Scientist: The target is thiol-disulfide isomerase and thioredoxin, from Rhodobacterales: MRRIVVAAVYTGGLALANAGAAQLADVPLEGDMRKLTVHDAPMETSDTPFTLQDGGEATLADFAGTPVVLNLWATWCAPCREEMPTLEALAEEAGDDLTVLTVATGRNSPEGMAAFFDEIGVENLPLHTDPRQAFARDLGVLGLPVTILIDAEGHEVARLQGEADWSAPEAAAVIAALTAD

The starting minibinder is: DEIFSEKDVVETMYQLGLDSFFAIQEFEKAGSGTMSRSQLEKILRENKKQYEITDEEIDEFFKKLVELVNQ

Computed backbone of the complex, before any changes:
């Protein structure tokens, strides 16, 4: 068998490398999902730690095995306030099939974050933090809110800059594709 | 009145552990890549609770910002 056949096998490997992004390739992007940037190939994420609600430290690699919806927000961010209840609804709908990580970036006091959640009626999303913004900057975040879609292998497959209704049918279609086997 | 670029403001905020994304938002609202010292100081001192920043930290921010610009 010639080396040309081996090269064809490696070309097939490039198609497999696109498999993560292929989860979202056929999903119609409608409504707020028109803001979604779907990557051509799965991208490595940050290995920069963030602070868990309990004071411990984590990286995104600690959540590999389950798809992740990562949301970066802050108490001063009015559009973050508008979308946060829809992220909670998404988390409740998806159950164990999805991890929703809400990480407040910058100076966000525990009292300010609690007041923010109280005002919008959110009870079941995490209060993780990135107080020095190193995690957000390593992710290339340029403004808030931003929502990053991470597959079960821990690769970023899409992101959405700005607010969205994560409880809408078009968002449900995107998340169903992200969580599909 | 001193004029500061968004880049220098954002970097100074980041180095001091202040909210650099709020600074990005304020430059976007202004529709300009620069602000005068007077504009920036007014924004910071009028929004101390929202920024969770003290007057002393604002003073240090301007000291550091001027140092950065003069490098």
């Amino acid at each position: 068998m010639r080396r040309i056949v081996v090269a064809a096998v490696y070309t097939g490997g490039l198609a497999l490398a696109n498999a993560g992004a292929a989860q979202l390739a056929d999903v119609p992007l409608e409504g707020d999902m028109r803001k979604l940037t779907v990557h051509d190939a799965p991208m490595e994420t940050s290995d920069t730690p963030f602070t868990l609600q309990d004071g411990g430290e984590a990286t995104l690699a600690d959540f590999a095995g389950t798809p992740v919806v990562l949301n970066l927000w802050a108490t001063w961010c009015a559009p973050c306030r508008e979308e946060m209840p829809t992220l909670e609804a998404l988390a409740e709908e998806a159950g164990d099939d999805l991890t929703v990580l809400t990480v407040a970036t910058g100076r966000n006091s525990p009292e300010g974050m609690a007041a923010f959640f109280d005002e919008i009626g959110v009870e079941n999303l995490p209060l993780h933090t990135d107080p020095r913004q190193a995690f957000a900057r390593d992710l290339g975040v340029l403004g808030l809110p931003v929502t990053i879609l991470i597959d079960a292998e821990g690769h970023e497959v899409a992101r959405l800059q700005g607010e969205a209704d994560w409880s809408a049918p078009e968002a449900a279609a995107v998340i169903a594709a992200l969580t599909a086997d | 009145d001193e004029i500061f670029s968004e880049k220098d403001v954002v970097e100074t905020m980041y180095q001091l552990g202040l909210d650099s994304f709020f600074a990005i938002q304020e430059f976007e609202k202004a529709g300009s890549g620069t602000m005068s010292r007077s504009q920036l100081e007014k924004i910071l001192r009028e929004n101390k609770k929202q920024y969770e920043i003290t007057d002393e930290e604002i003073d240090e921010f301007f000291k550091k910002l001027v140092e950065l610009v003069n490098q």

Colleague: Every structure and outcome here comes from computation, with nothing measured at the bench.

Scientist: What happens with Y14K and D19N together? The binder's Y14, in helix 1, lies against the target's Q133 and R137, while its loop residue D19 rests on target W76 and hydrogen-bonds to W76 and Q133.

Colleague: The pair is predicted to impair binding severely, so the starting design remains the current lead. The variant has no dependable placement on the target. Lysine removes an aromatic surface and brings positive charge near R137, while asparagine removes a negative charge, but this design cannot separate their effects.

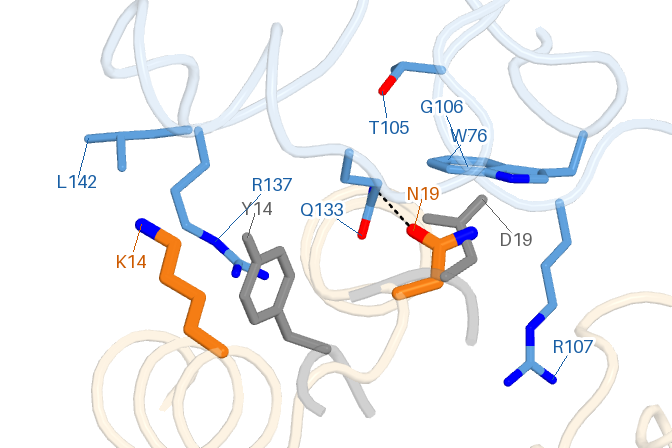
Y14K and D19N near target W76, R107, Q133 and R137, with old side chains in gray, new ones in orange and target residues in blue. Dashes in these pictures mark polar contacts in a single prediction; the text counts only contacts that most of the models share.

Scientist: And L18F? That binder loop leucine only grazes the target's R107 and Q133.

Colleague: It ranks lower than the current lead, and where the binder would sit becomes uncertain. Leucine's light contacts explain little, though a rigid, larger ring may fit this loop poorly.

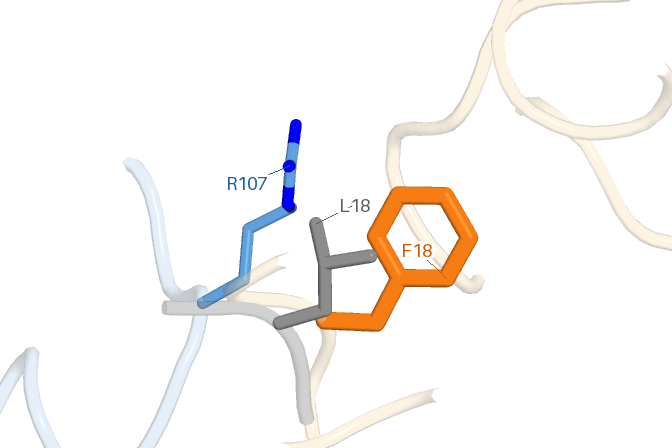
L18F beside target R107.

Scientist: What about Q15D, in the binder's helix 1? The glutamine makes no lasting contact with the target.

Colleague: The modelled interaction is essentially unchanged, and the mutation is not kept. Aspartate finds no steady partner either, which probably explains why the added charge matters so little.

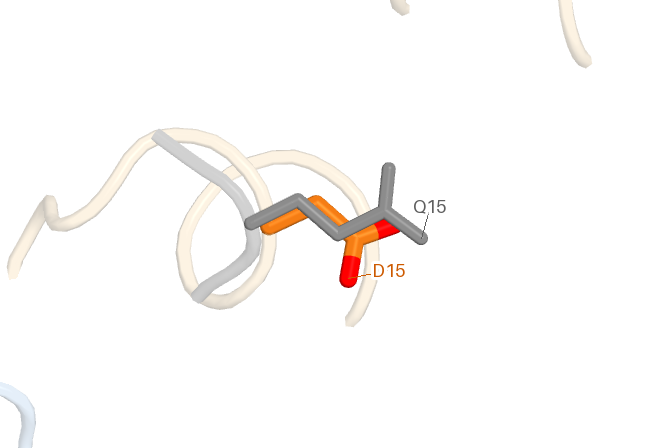
Q15D, with no target residue close enough to show.

Scientist: In the same helix, E11 forms a salt bridge with target R137. How does E11K fare?

Colleague: The calculation strongly disfavors it, and no reliable complex emerges. The likely cause is charge reversal: an acid that attracts the arginine gives way to a base that would repel it. E11 stays.

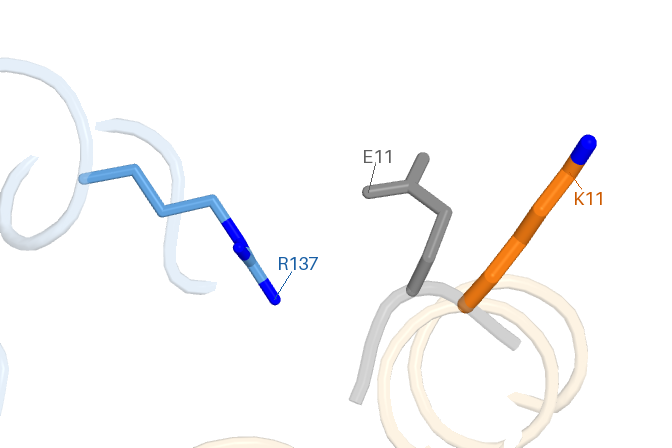
E11K beside target R137.

Scientist: Suppose the binder takes D19E and F21N. D19 engages target W76 and Q133, and F21, in helix 2, nestles among target W76, T105, Q133, A136, V141, L142 and L144.

Colleague: That design ranks far lower and is set aside, with its binding geometry unresolved. A small polar asparagine seems a poor substitute for a ring in such a largely hydrophobic patch, and glutamate's extra length could disturb the loop's hydrogen bonds. Either or both could be responsible.

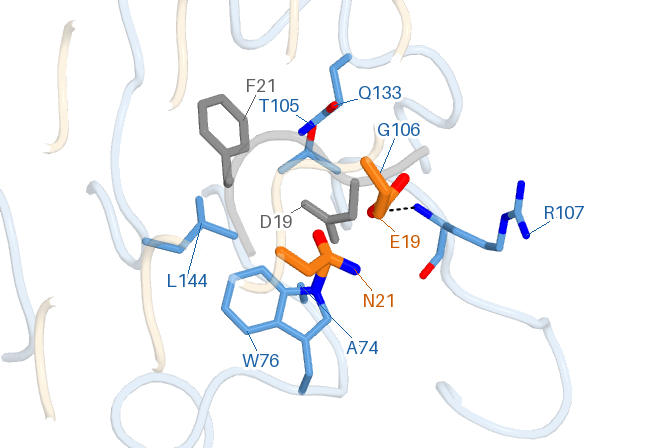
D19E and F21N among target W76, T105, R107, Q133 and L144.

Scientist: How about E26Q? This glutamate in the binder's helix 2 has no consistent target partner.

Colleague: It ranks about level with the current lead, which keeps E26. Glutamine also makes no regular contact, suggesting that the target is largely indifferent to this charge.

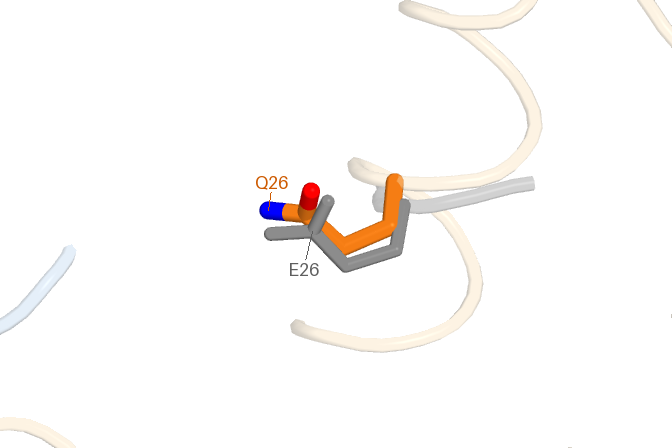
E26Q, with no target residue near enough to appear.

Scientist: Binder I24, also in helix 2, leans on target L142. What does I24V do?

Colleague: Predicted binding hardly shifts, so isoleucine stays. Valine, one carbon smaller, only skims L142, which suggests that close packing here contributes little.

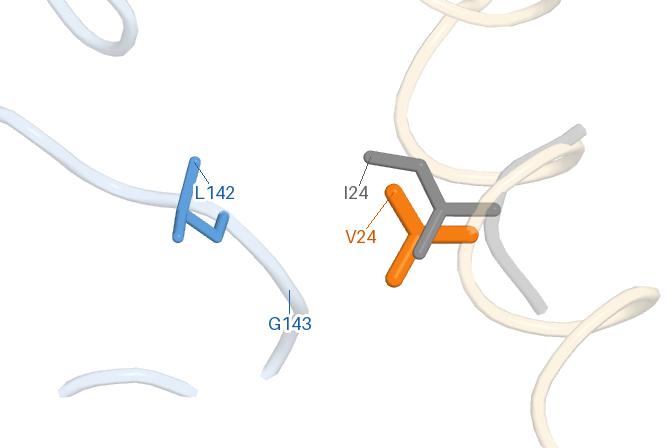
I24V near target L142 and G143.

Scientist: What if I24L is paired with Y51L? The binder's I24 has that L142 contact, and its Y51, in helix 3, just brushes target R107.

Colleague: The modelled interaction gets stronger, and both mutations pass into the current lead. L51 now sits against target W76, while L24 makes only glancing contact with L142. Meanwhile, binder F21 loses its packing against W76 and L142. Leucine against the broad tryptophan ring is a plausible source of the gain, but neither mutation is seen alone, so the credit belongs to the pair.

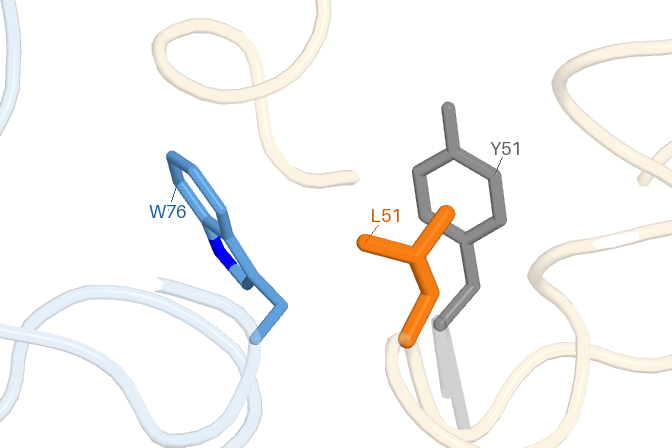
Y51L beside target W76.

Scientist: On that background, what comes of D19Y? The binder's aspartate still touches target W76 and hydrogen-bonds to it and to Q133.

Colleague: Binding is predicted to be much impaired, and the mutation is dropped. No trustworthy arrangement of the two proteins remains. Tyrosine is probably too bulky for a loop site where a short polar side chain makes close hydrogen bonds.

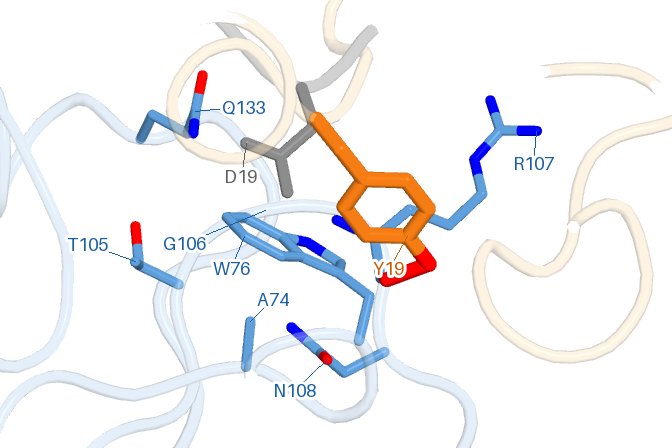
D19Y among target W76, G106, R107, N108 and Q133.

Scientist: Q25, in the binder's helix 2, also lies against target W76. What is the prediction for Q25K?

Colleague: It ranks far below the current lead, and its contacts cannot be assigned with confidence. Lysine can interact well with a tryptophan ring, but only with suitable geometry. Here it may instead put a charge in a partly buried spot that accommodates a neutral amide.

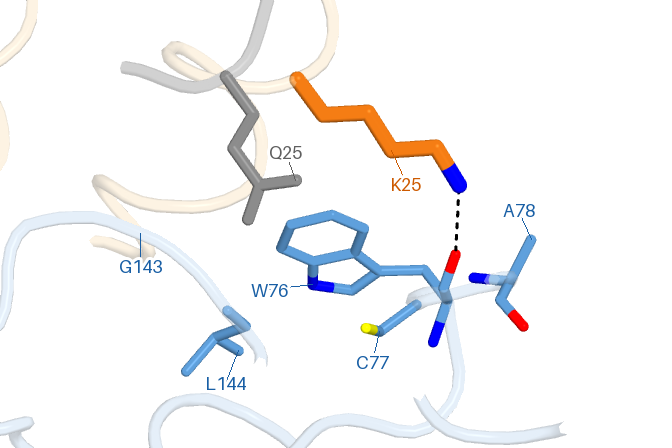
Q25K near target W76, C77, A78, G143 and L144.

Scientist: Then take Y14F, where the binder's tyrosine rests on target Q133 and R137.

Colleague: The modelled interaction gets much weaker, so Y14 is retained. The variant lacks a well-defined bound position. Phenylalanine keeps the ring and loses only the hydroxyl, which implies that this group matters, although the packing contacts do not reveal why.

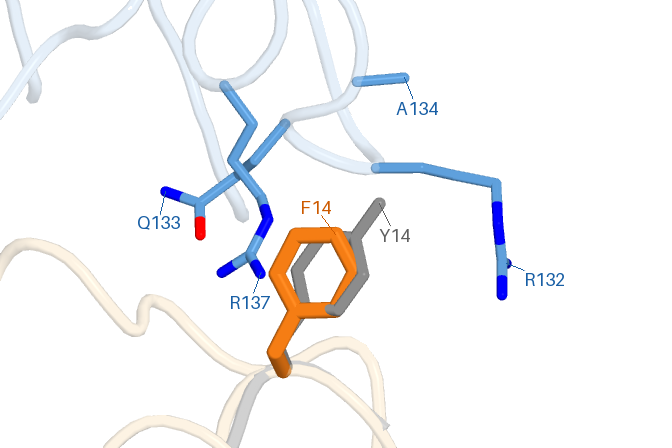
Y14F, laid onto the earlier design's pose, near target R132, Q133, A134 and R137.

Scientist: What about L18K in the binder's loop, where leucine lightly touches target R107 and Q133?

Colleague: It is heavily disfavored by the calculation, with no convincing docked structure, and leucine stays. Repulsion from R107 may contribute. Since neutral phenylalanine also ranks lower, leucine's shape may matter too, perhaps by supporting the loop.

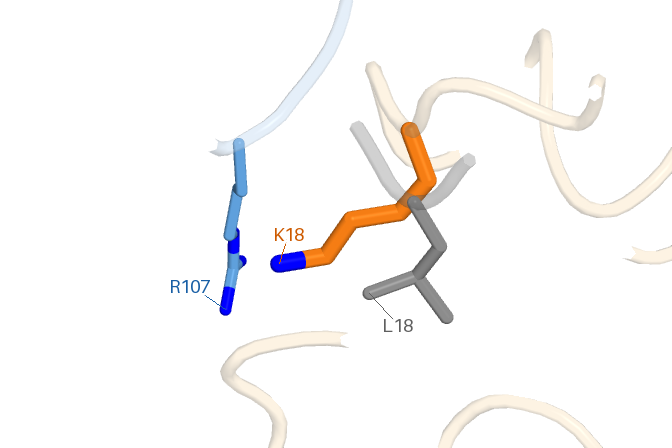
L18K, laid onto the earlier design's pose, beside target R107.

Scientist: Consider Y14H with S20Y. Binder Y14 contacts target Q133 and R137, and binder S20, in helix 2, hydrogen-bonds to Q133 through both backbone and side chain.

Colleague: Together they rank far lower, and neither is adopted. How this variant would meet the target is unclear. Histidine offers a smaller ring without the tyrosine hydroxyl, and a tyrosine at 20 could crowd Q133 and lose serine's hydrogen bond. Their separate costs are unknown.

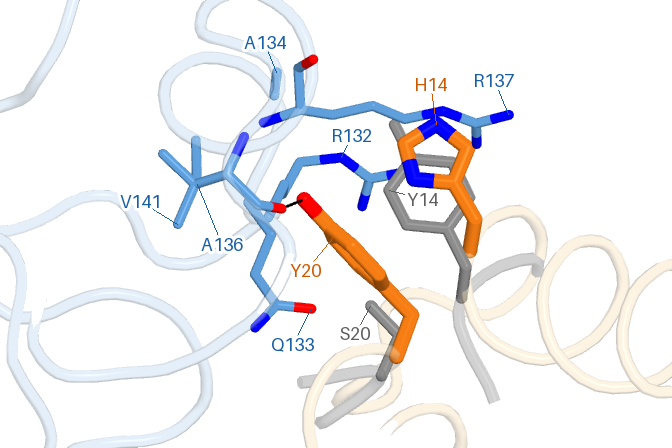
Y14H and S20Y near target Q133, A136, R137 and V141.

Scientist: Q50, in the binder's helix 3, touches target W76. How does Q50I compare?

Colleague: It is predicted to improve binding greatly, and it joins I24L and Y51L in the current lead. I50 keeps the W76 contact and also reaches target T75, while binder F21 regains its packing against W76. A branched hydrophobic side chain probably covers the ring and the neighboring threonine better, without burying a polar amide.

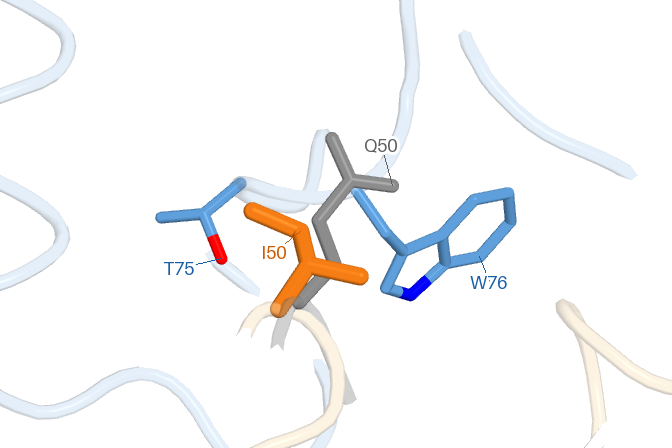
Q50I beside target T75 and W76.

Scientist: And D19N by itself? In the current lead, binder D19 fits against target W76, G106 and R107, and hydrogen-bonds to the backbone of R107.

Colleague: The calculation favors it, so it is carried forward. N19 keeps the packing with W76 and R107 and the backbone hydrogen bond, though it loses the G106 contact. Elsewhere, binder E52 gains a contact with target N108. Asparagine is nearly the same size as aspartate and may be cheaper to bury because it is neutral. This also points to Y14K as the trouble in the earlier pairing, although the background has changed since.

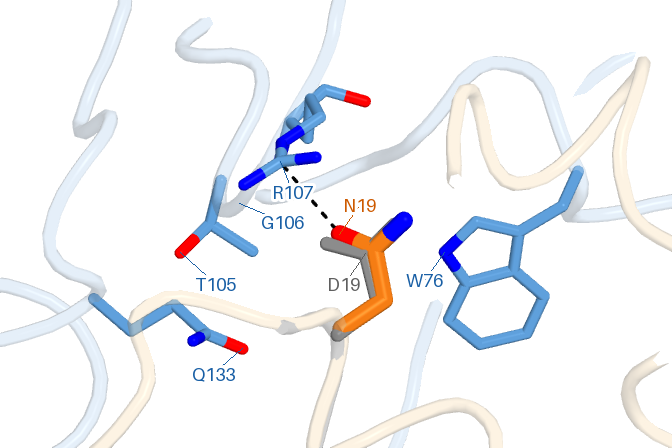
D19N among target W76, T105, G106, R107 and Q133.

Scientist: Which design ranks highest overall?

Colleague: The one carrying D19N, I24L, Q50I and Y51L. It ranks far above the start, and its interface is predicted with confidence. Its sequence is: DEIFSEKDVVETMYQLGLNSFFALQEFEKAGSGTMSRSQLEKILRENKKILEITDEEIDEFFKKLVELVNQ

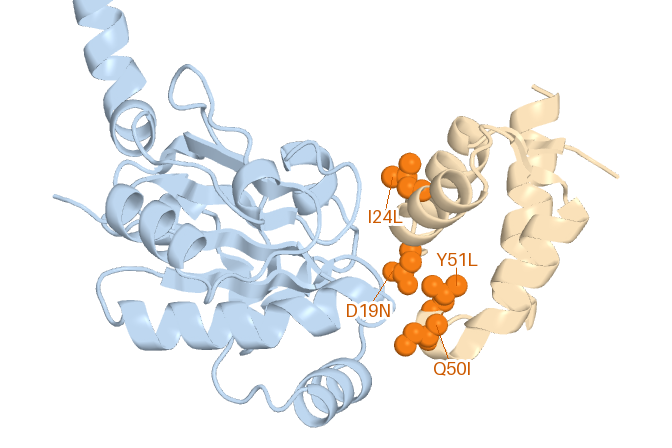
The whole final complex, with the target in pale blue, the binder in pale orange and the side chains that differ from the start as orange spheres.

Scientist: So what does this target want from a binder?

Colleague: The predictions favor surrounding target W76 with uncharged side chains, here the binder's N19, F21, F22, Q25, I50 and L51. A branched hydrophobic residue at 50 brings the clearest gain, and leucine at 51 is favored in company with L24. Position 19 suits a short polar side chain, with asparagine preferred to aspartate. The ring of F21 also reaches the hydrophobic patch around target A136, V141, L142 and L144, though no single mutation isolates its contribution.

Around that center, the modelled interface is more polar. Target Q133 hydrogen-bonds to binder S20 and to the backbone of binder L18, and the calculation prefers tyrosine at 14 and an acid at 11 beside target R137. Binder E52 lies along target R107, N108 and S109, and binder E57 forms a salt bridge with R107, although the case for these acids rests on contacts alone.

The mutations at binder positions 15 and 26, and valine at 24, make little predicted difference. What the predictions advise against is lysine at 11, 18 or 25, a bulky aromatic ring at 18 or 19, and loss of the tyrosine hydroxyl at 14.